# Substitutions at a helical interface on a DUF6968 family protein

The target is a DUF6968 family protein from unclassified Neisseria; the sequence shown may be only one domain of it.

Target sequence: MTKTALLSRHNAFAHRVLEVAGQPGETVEVFIGKPEIYHDNEEEWIRHYRIVGAGKDFNFGVIGIDGIQALQHALTLIDASIIGADMQLTWLGQDDLGFVKSETS

Starting design, a 91-residue minibinder: SEEEREFVKRAEELAEMLREALEKGDEEGIAEAEEKIAENEKLGKLAEEVEEGKEKGTISKVYQRAIEEALRKKNMKELFAYRMIMEELLN

The predicted pose of the binder on its target:
């Protein structure tokens, strides 16, 4: 059972559905949460992201100087998490998942 | 490179060791994992930056540096390794 406080379609700020390359119908969902003040120091902001599907369930908090930087950090770290976990995903039929601008290979 | 793959694998191993020790409340295991992290040149430096960030309220700078370095080096696997370690250090 997933934790009720975990990001889902209900409480997420943003949501994207990706497909596993070569496995039609198999999906991986990415959620990004709303910005929250990081209460430990009350000066920084935290934003959570979740990547769930294909046997993975990443749930991470990312800290920025404000809610905008935390979002920018989250987009990059989502990309890093997918690449680092060797998840072969597509979005709209393409290898570019659209989280960060990347160089064409 | 193979060196980058070994770094990522080592970071994953250390993060898992620390996570498991934290889940069990195994204080000796936590200390052992943190010592091994400190012995790794790149991860030890990251851990120092995280500690400083906690003290000064500047954790966002640690994320900023790690992300900027990863983008410059085009090494997202290394960034994932740093993220795994940071998650456990920040609880």
């Amino acid at each position: 059972m997933t934790k009720t406080a975990l990001l889902s379609r209900h409480n997420a700020f943003a949501h994207r559905v990706l497909e596993v390359a070569g496995q039609p119908g198999e999906t991986v969902e990415v959620f990004i949460g709303k910005p929250e003040i990081y209460h430990d120091n009350e000066e920084e902001w935290i934003r959570h992201y979740r990547i769930v599907g294909a046997g993975k369930d990443f749930n991470f908090g990312v800290i920025g100087i404000d809610g905008i930087q935390a979002l920018q950090h989250a987009l990059t770290l989502i990309d890093a998490s997918i690449i680092g976990a060797d998840m072969q995903l597509t979005w709209l039929g393409q290898d570019d998942l659209g989280f960060v601008k990347s160089e064409t290979s | 490179s193979e060196e980058e793959r070994e770094f990522v694998k080592r970071a994953e191993e250390l993060a898992e060791m620390l996570r498991e020790a934290l889940e069990k409340g195994d204080e000796e295991g936590i200390a052992e994992a943190e010592e091994k992290i400190a012995e790794n040149e790149k991860l030890g430096k990251l851990a120092e930056e995280v500690e400083e960030g906690k003290e000064k309220g500047t954790i966002s700078k640690v994320y900023q540096r790690a992300i900027e370095e990863a983008l410059r080096k085009k090494n997202m696997k290394e960034l994932f390794a740093y993220r795994m370690i940071m998650e456990e250090l920040l609880n």

Everything said here about structure or binding was computed, and none of it was measured.

## The turn between helices 4 and 5, and the middle of helix 4

Trial 1 made the substitution Lys74Asn in the parent, meaning the best design so far, which here was the starting design. The Lys74Asn variant's engagement with the target likely remains steady, so the parent stayed as it was. Binder residue 74 sits in the loop joining helices 4 and 5. Neither the lysine nor the asparagine held any lasting contact with the target, which fits the flat prediction.

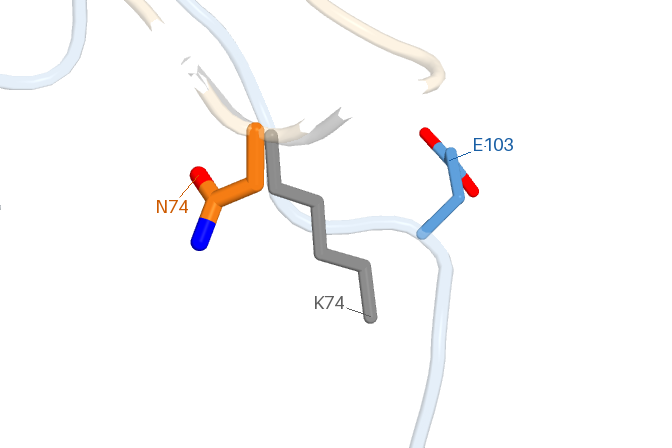
Close-up of Lys74Asn, with the old side chain in gray, the new one in orange and the target's Glu103 in blue. Only one of the repeated predictions is pictured each time, with dashes for its possible hydrogen bonds; the text counts only contacts that most of the models share.

Trial 2 combined Tyr63Gln with Lys74Leu. Incorporating Tyr63Gln and Lys74Leu is predicted to reduce affinity, and by a large margin; the parent was kept. In the parent, Tyr63 on helix 4 lay against the target's Val62, Ile63, His73 and Leu77, and its side chain hydrogen-bonded to the backbone of the target's Gly61. The variant's placement was too uncertain to read new contacts from. Glutamine has no aromatic ring to offer that largely greasy surface, which may be part of the reason, but the two substitutions were not separated.

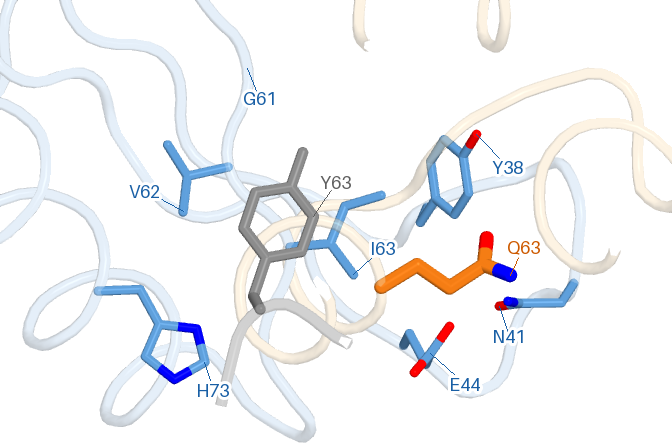
Close-up of Tyr63Gln, the variant laid onto the earlier design's pose, with the target's Tyr38, Asn41, Glu44, Gly61, Val62, Ile63 and His73.

## The loop before helix 4 and the start of that helix

Trial 3 made one substitution, Gly57Met. Scoring Gly57Met suggests much poorer binding to the target, and the parent did not change. Gly57 lies in the loop leading into helix 4, where it only grazed the target's Asn41, Glu43 and Glu44. No trustworthy pose came back for the methionine version. Glycine has no side chain, so a plausible reading is that the loop has little room for a long one.

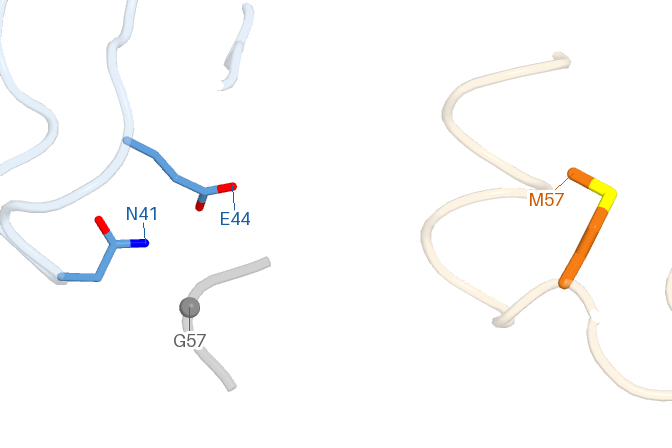
Close-up of Gly57Met, the variant laid onto the earlier design's pose, with the target's Asn41 and Glu44.

Trial 4 paired Ile59His with Lys77Asn. Predicted effect on affinity, Ile59His with Lys77Asn: detrimental, and strongly so. The parent was retained. Ile59, early in helix 4, had nestled against the target's Tyr38 and Ile63 while its backbone hydrogen-bonded to Glu44. Lys77, on helix 5, had formed a salt bridge with the target's Asp86 and a side-chain hydrogen bond to the backbone of Ile83. The new complex was not predicted with confidence. Histidine is more polar than isoleucine, and asparagine has no charge to pair with Asp86; either loss could have mattered, and the trial cannot say which did.

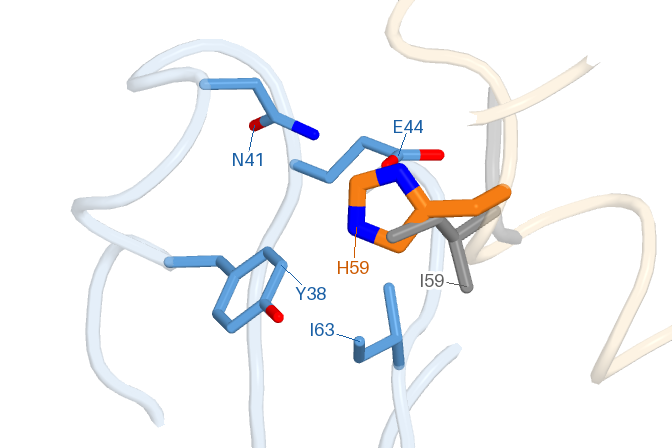
Close-up of Ile59His, the variant laid onto the earlier design's pose, with the target's Tyr38, Asn41, Glu44 and Ile63.

Trial 5 joined Thr58Asn to Ile67Glu. Once Thr58Asn and Ile67Glu are made, the binder is expected to grip the target more loosely than the parent does, so neither was carried forward. Residue 58 went from a glancing touch on the target's Glu44 to a backbone hydrogen bond with it. On helix 4, Ile67 had packed against the target's His73 and Thr76; Glu67 hydrogen-bonded to them and kept its packing only on Thr76. New backbone hydrogen bonds also appeared from the binder's Gly57 to Asn41 and from its Leu90 to Tyr38. The prediction fell despite these gains, perhaps because a charged side chain had replaced a greasy one at 67.

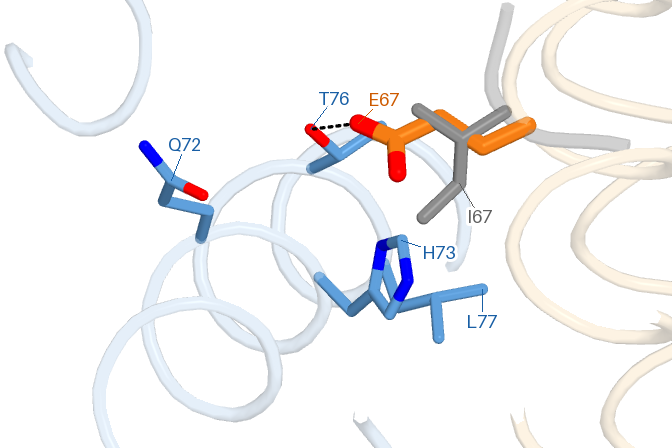
Close-up of Ile67Glu, with the target's Gln72, His73, Thr76 and Leu77.

Trial 6 put Ile59Trp together with Leu71His. As a variant of the parent, the Ile59Trp and Leu71His design is predicted to be a much weaker binder of the target, and the parent stood. Ile59 had the same contacts as before, with Tyr38, Ile63 and Glu44 of the target, while Leu71, further along helix 4, had only brushed Thr76. The model gave no dependable placement for the variant. Tryptophan is much larger than isoleucine and may not fit, though Leu71His could share the blame.

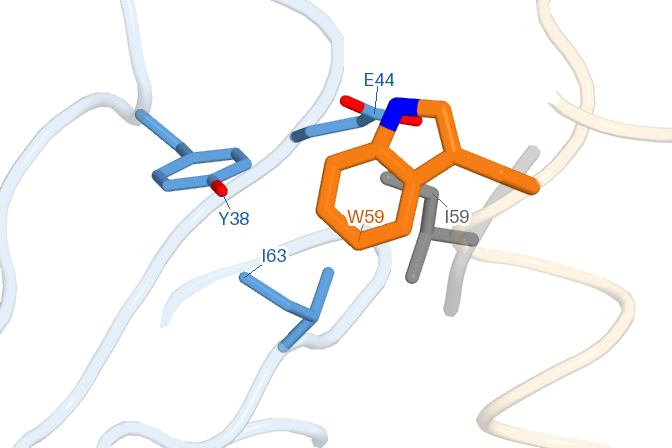
Close-up of Ile59Trp, with the target's Tyr38, Glu44 and Ile63.

## Where helices 4 and 5 face the target together

Trial 7 combined Ile67Trp with Met76Pro. The Ile67Trp and Met76Pro variant's engagement with the target likely fades, and severely; the parent was unchanged. Trp67 kept the target's His73 and Thr76 and added Leu77. Pro76, on helix 5, held on to Ala80 and Ile83 but lost Thr76, and the binder's Lys77 picked up packing against Gly84. Contacts this well preserved do not explain so large a drop. Proline often disturbs helices, which may have contributed.

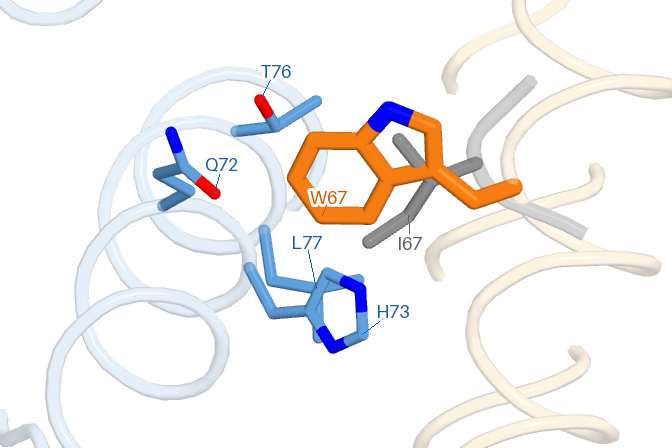
Close-up of Ile67Trp, with the target's Gln72, His73, Thr76 and Leu77.

Trial 8 made the substitution Gln64Lys. Incorporating Gln64Lys is predicted not to alter affinity, and the parent remained in place. Residue 64, on helix 4, skimmed the target's Gln69 and His73 before and after. With so little contact at stake, a change from neutral to positive charge apparently counted for little.

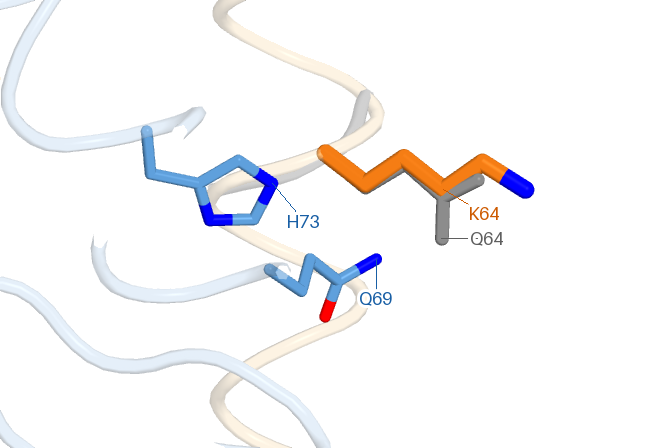
Close-up of Gln64Lys, with the target's Gln69 and His73.

Trial 9 made the substitution Leu79His. Scoring Leu79His suggests far poorer binding to the target, so the parent was kept. Leu79, on helix 5, had packed against the target's Leu77 and Ala80. The histidine version had no reliable pose. The likely reason is polarity: histidine is a poorer match than leucine for those two hydrophobic residues.

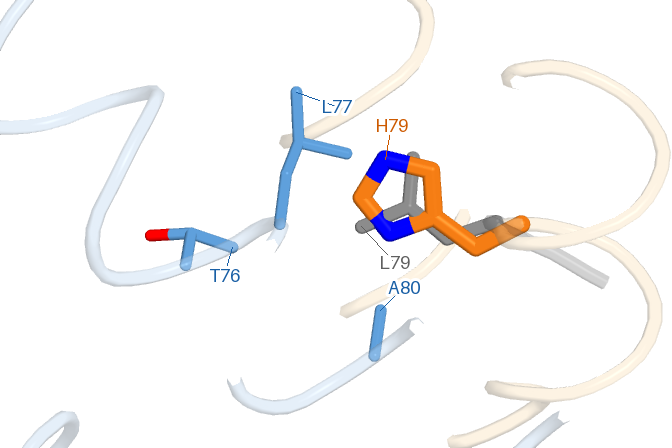
Close-up of Leu79His, with the target's Thr76, Leu77 and Ala80.

Trial 10 made the substitution Tyr63Phe. Predicted effect on affinity, Tyr63Phe: beneficial. The variant became the new parent, so Phe63 was carried forward. Removing the hydroxyl cost the side-chain hydrogen bond to the backbone of the target's Gly61, and the packing narrowed to Val62 and Ile63, without His73 or Leu77. The contacts alone would not have foretold a gain. One possible reason is that the less polar phenylalanine is more at ease against this hydrophobic surface.

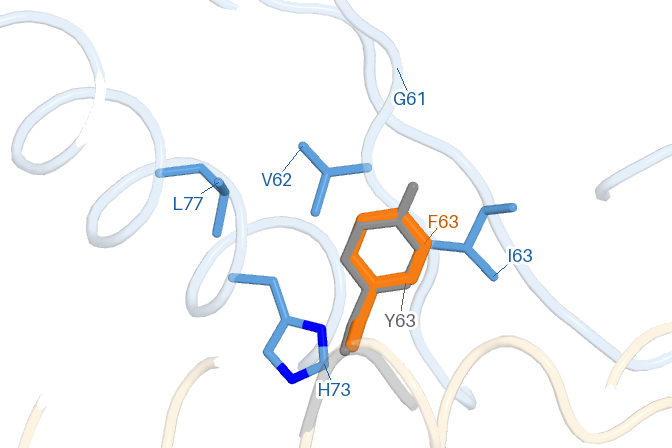
Close-up of Tyr63Phe, with the target's Gly61, Val62, Ile63, His73 and Leu77.

Trial 11 combined Lys77Arg with Arg83Gln, both on helix 5. Once Lys77Arg and Arg83Gln are made, the binder is expected to grip the target more tightly than the parent does. Both joined Phe63 in the new parent. Arg77 kept the salt bridge with the target's Asp86 and the packing on Gly84, and exchanged a hydrogen bond to the backbone of Ile83 for packing against that residue. Gln83 reproduced what Arg83 had done: packing on Phe60 and Leu77, and a side-chain hydrogen bond to the backbone of Gly61. The contacts do not clearly account for the gain, and neither substitution can claim it alone.

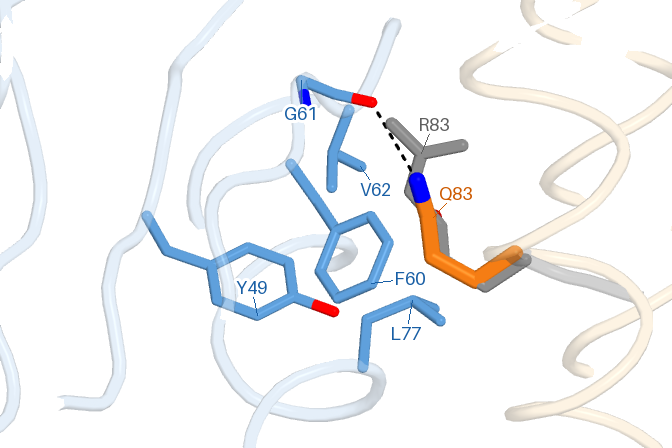
Close-up of Arg83Gln, with the target's Tyr49, Phe60, Gly61, Val62 and Leu77.

## Helix 5, its neighbor helix 1 and the C-terminal end

Trial 12 paired Gly57Tyr with Phe80Met. As a variant of the parent, the Gly57Tyr and Phe80Met design is predicted to be a far weaker binder of the target, and the parent was retained. Gly57 had merely grazed Asn41 and Glu44. Phe80, on helix 5, had been surrounded by the target's Phe58, Phe60, Ala80, Ser81, Gly84 and Ala85. The variant's pose could not be trusted. Crowding by tyrosine in the loop and the loss of an aromatic ring at 80 are both plausible causes, left unseparated here.

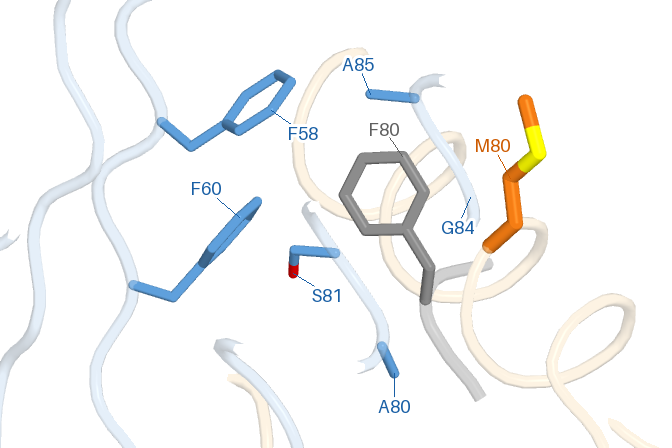
Close-up of Phe80Met, with the target's Phe58, Phe60, Ala80, Ser81, Gly84 and Ala85.

Trial 13 joined Arg5Glu to Met76Gly. The Arg5Glu and Met76Gly variant's engagement with the target likely fades, by a wide margin, and the parent stayed. Arg5, on helix 1, had formed a salt bridge with the target's Asp86; Glu5 made no lasting contact. Met76 had packed on Ala80 and Ile83, whereas Gly76 just touched Ala80. Small gains near Glu44 and Thr76 were offset by losses, including Arg77's packing on Ile83 and Phe80's on Ala80. Placing a negative charge near Asp86 and removing a greasy side chain both look unfavorable, but their shares are unknown.

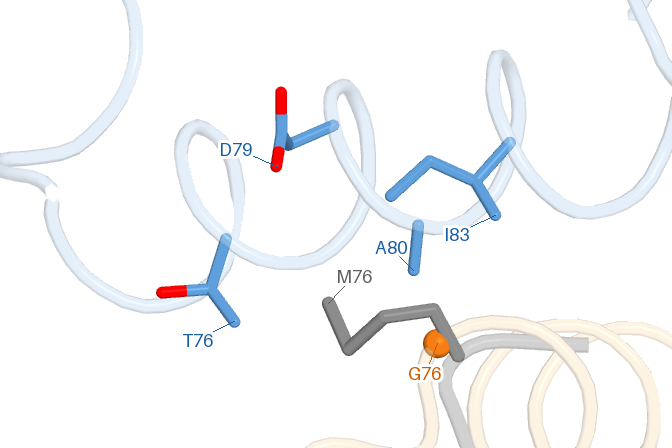
Close-up of Met76Gly, with the target's Thr76, Asp79, Ala80 and Ile83.

Trial 14 made the substitution Met84Glu. Incorporating Met84Glu is expected not to alter affinity, and the parent was unchanged. On helix 5, methionine and glutamate alike rested against the target's Phe60, so the contact was preserved despite the new charge.

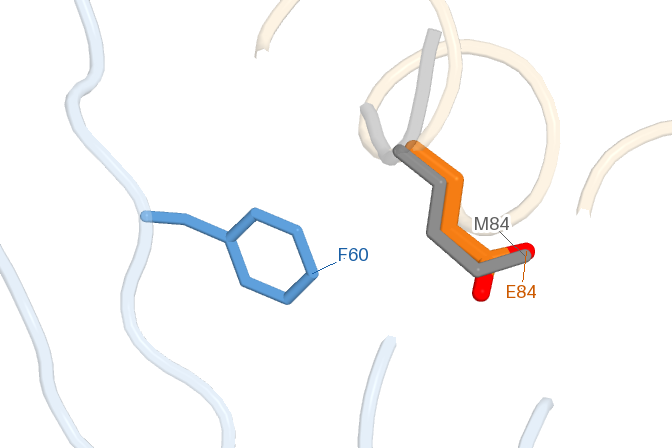
Close-up of Met84Glu, with the target's Phe60.

Trial 15 made the substitution Asn91Asp. Scoring Asn91Asp suggests unchanged binding to the target, so the parent was kept. Asn91, the binder's final residue, had lightly touched Thr2 and His39. Asp91 packed on the target's Met1 and gained a backbone hydrogen bond to Tyr38. Why these additions brought no predicted benefit is not evident from the contacts.

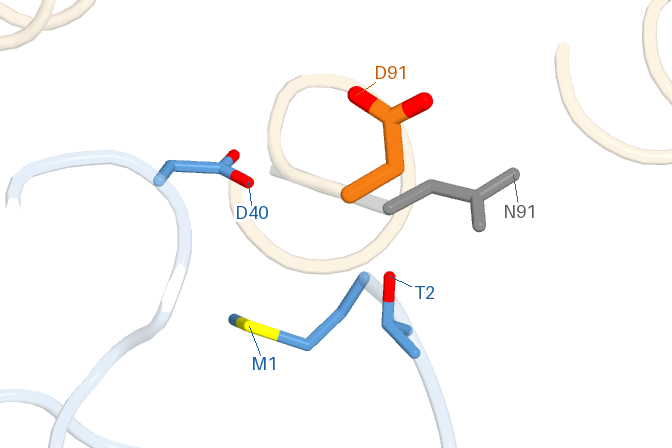
Close-up of Asn91Asp, with the target's Met1, Thr2 and Asp40.

Trial 16 combined Val8Met with Ile67Glu. Predicted effect on affinity, Val8Met with Ile67Glu: detrimental. The parent did not change. On helix 1, Met8 turned a faint touch on the target's Gly84 into real packing. Glu67 still packed on His73, Thr76 and Leu77 and added a hydrogen bond to His73, while Arg77 lost its packing on Ile83. A charge replacing a hydrophobic side chain at 67 may again have been the cost, though Val8Met came with it.

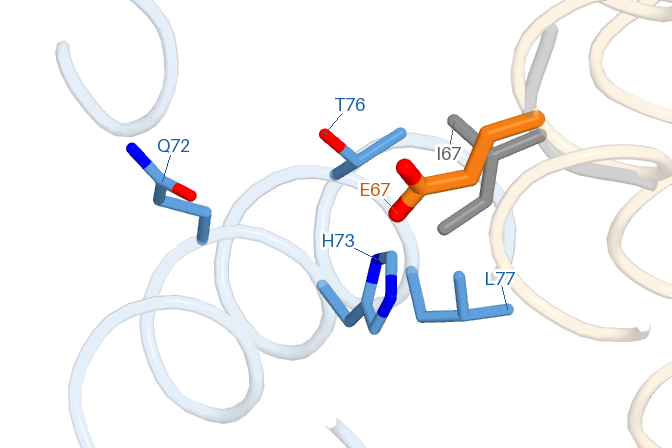
Close-up of Ile67Glu, with the target's Gln72, His73, Thr76 and Leu77.

Trial 17 made the substitution Leu90Pro. Once Leu90Pro is made, the binder is expected to grip the target far more loosely than the parent does, and the parent was kept. Leu90, near the end of helix 5, had a backbone hydrogen bond to the target's Tyr38, and Pro90 had no steady contact. The whole pose shifted: Ile59 lost Tyr38, Ile63 and Glu44, while Leu71 and Met76 moved onto Thr76, and Leu71 also onto His73. Proline's restricted backbone is a likely contributor.

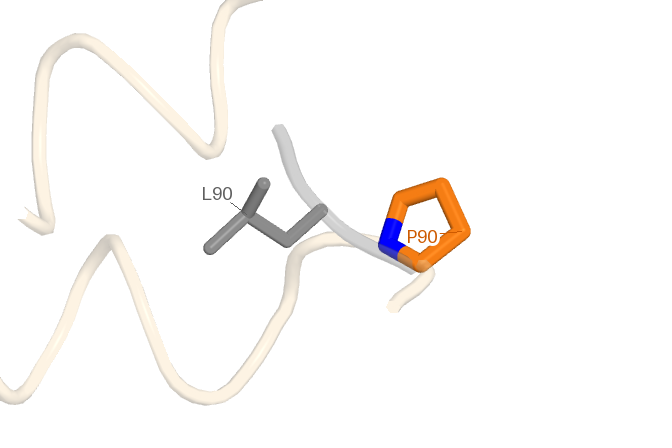
Close-up of Leu90Pro, the old binder laid onto the new pose, with no target residue close enough to be drawn.

Trial 18 made the substitution Glu87Leu. As a variant of the parent, Glu87Leu is predicted to be an equally effective binder of the target, so the parent stood. Glu87, on helix 5, had packed on the target's Phe60 and hydrogen-bonded through its side chain to the backbone of Gly61. Leu87 kept the packing and lost the bond, which suggests that the bond added little.

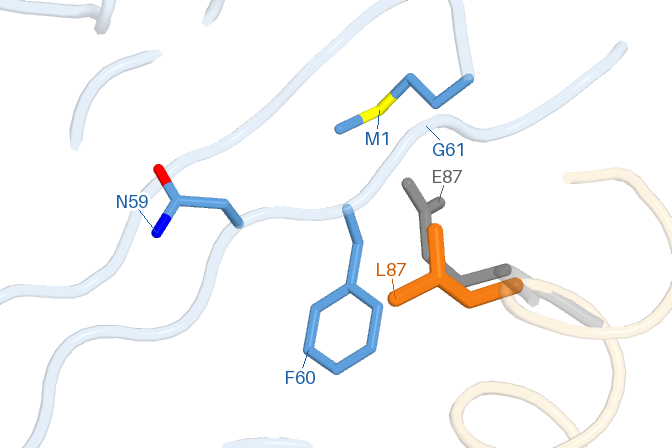
Close-up of Glu87Leu, with the target's Met1, Asn59, Phe60 and Gly61.

The overall best was therefore the design from trial 11, carrying Tyr63Phe, Lys77Arg and Arg83Gln. It is predicted to bind far better than the starting design.

Final design: SEEEREFVKRAEELAEMLREALEKGDEEGIAEAEEKIAENEKLGKLAEEVEEGKEKGTISKVFQRAIEEALRKKNMRELFAYQMIMEELLN

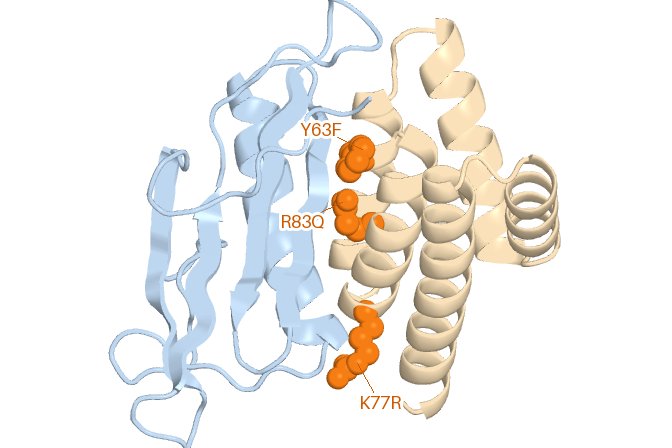
The whole final complex, with the target in pale blue, the binder in pale orange and the side chains that differ from the start as orange spheres.

## What this target wants from a binder

The predictions favor a greasy face built from helices 4 and 5. At position 63, phenylalanine was preferred to tyrosine, against the target's Val62 and Ile63. At 79, leucine suits Leu77 and Ala80, and histidine alone was heavily penalized. Ile59, Ile67, Met76 and Phe80 appear to belong to the same hydrophobic core, but every substitution there came with another, so the case for each is weaker. Glutamate at 67 did poorly with two different partners, which makes it the better-supported warning.

Around the target's Asp86, positive charge looks sensible: Arg5 and Arg77 both pair with it in the final design. That too rests on combined substitutions. At 83, glutamine kept arginine's contacts without needing its charge.

The predictions also favor keeping Gly57 small, since methionine alone was strongly disfavored, and keeping proline out of position 90. Positions 64, 84, 87 and 91 tolerated the single substitutions tried, as did 74 with asparagine, so they seem freer to vary. Finally, an added hydrogen bond was no guarantee of a better prediction, and a lost one was no guarantee of a worse one.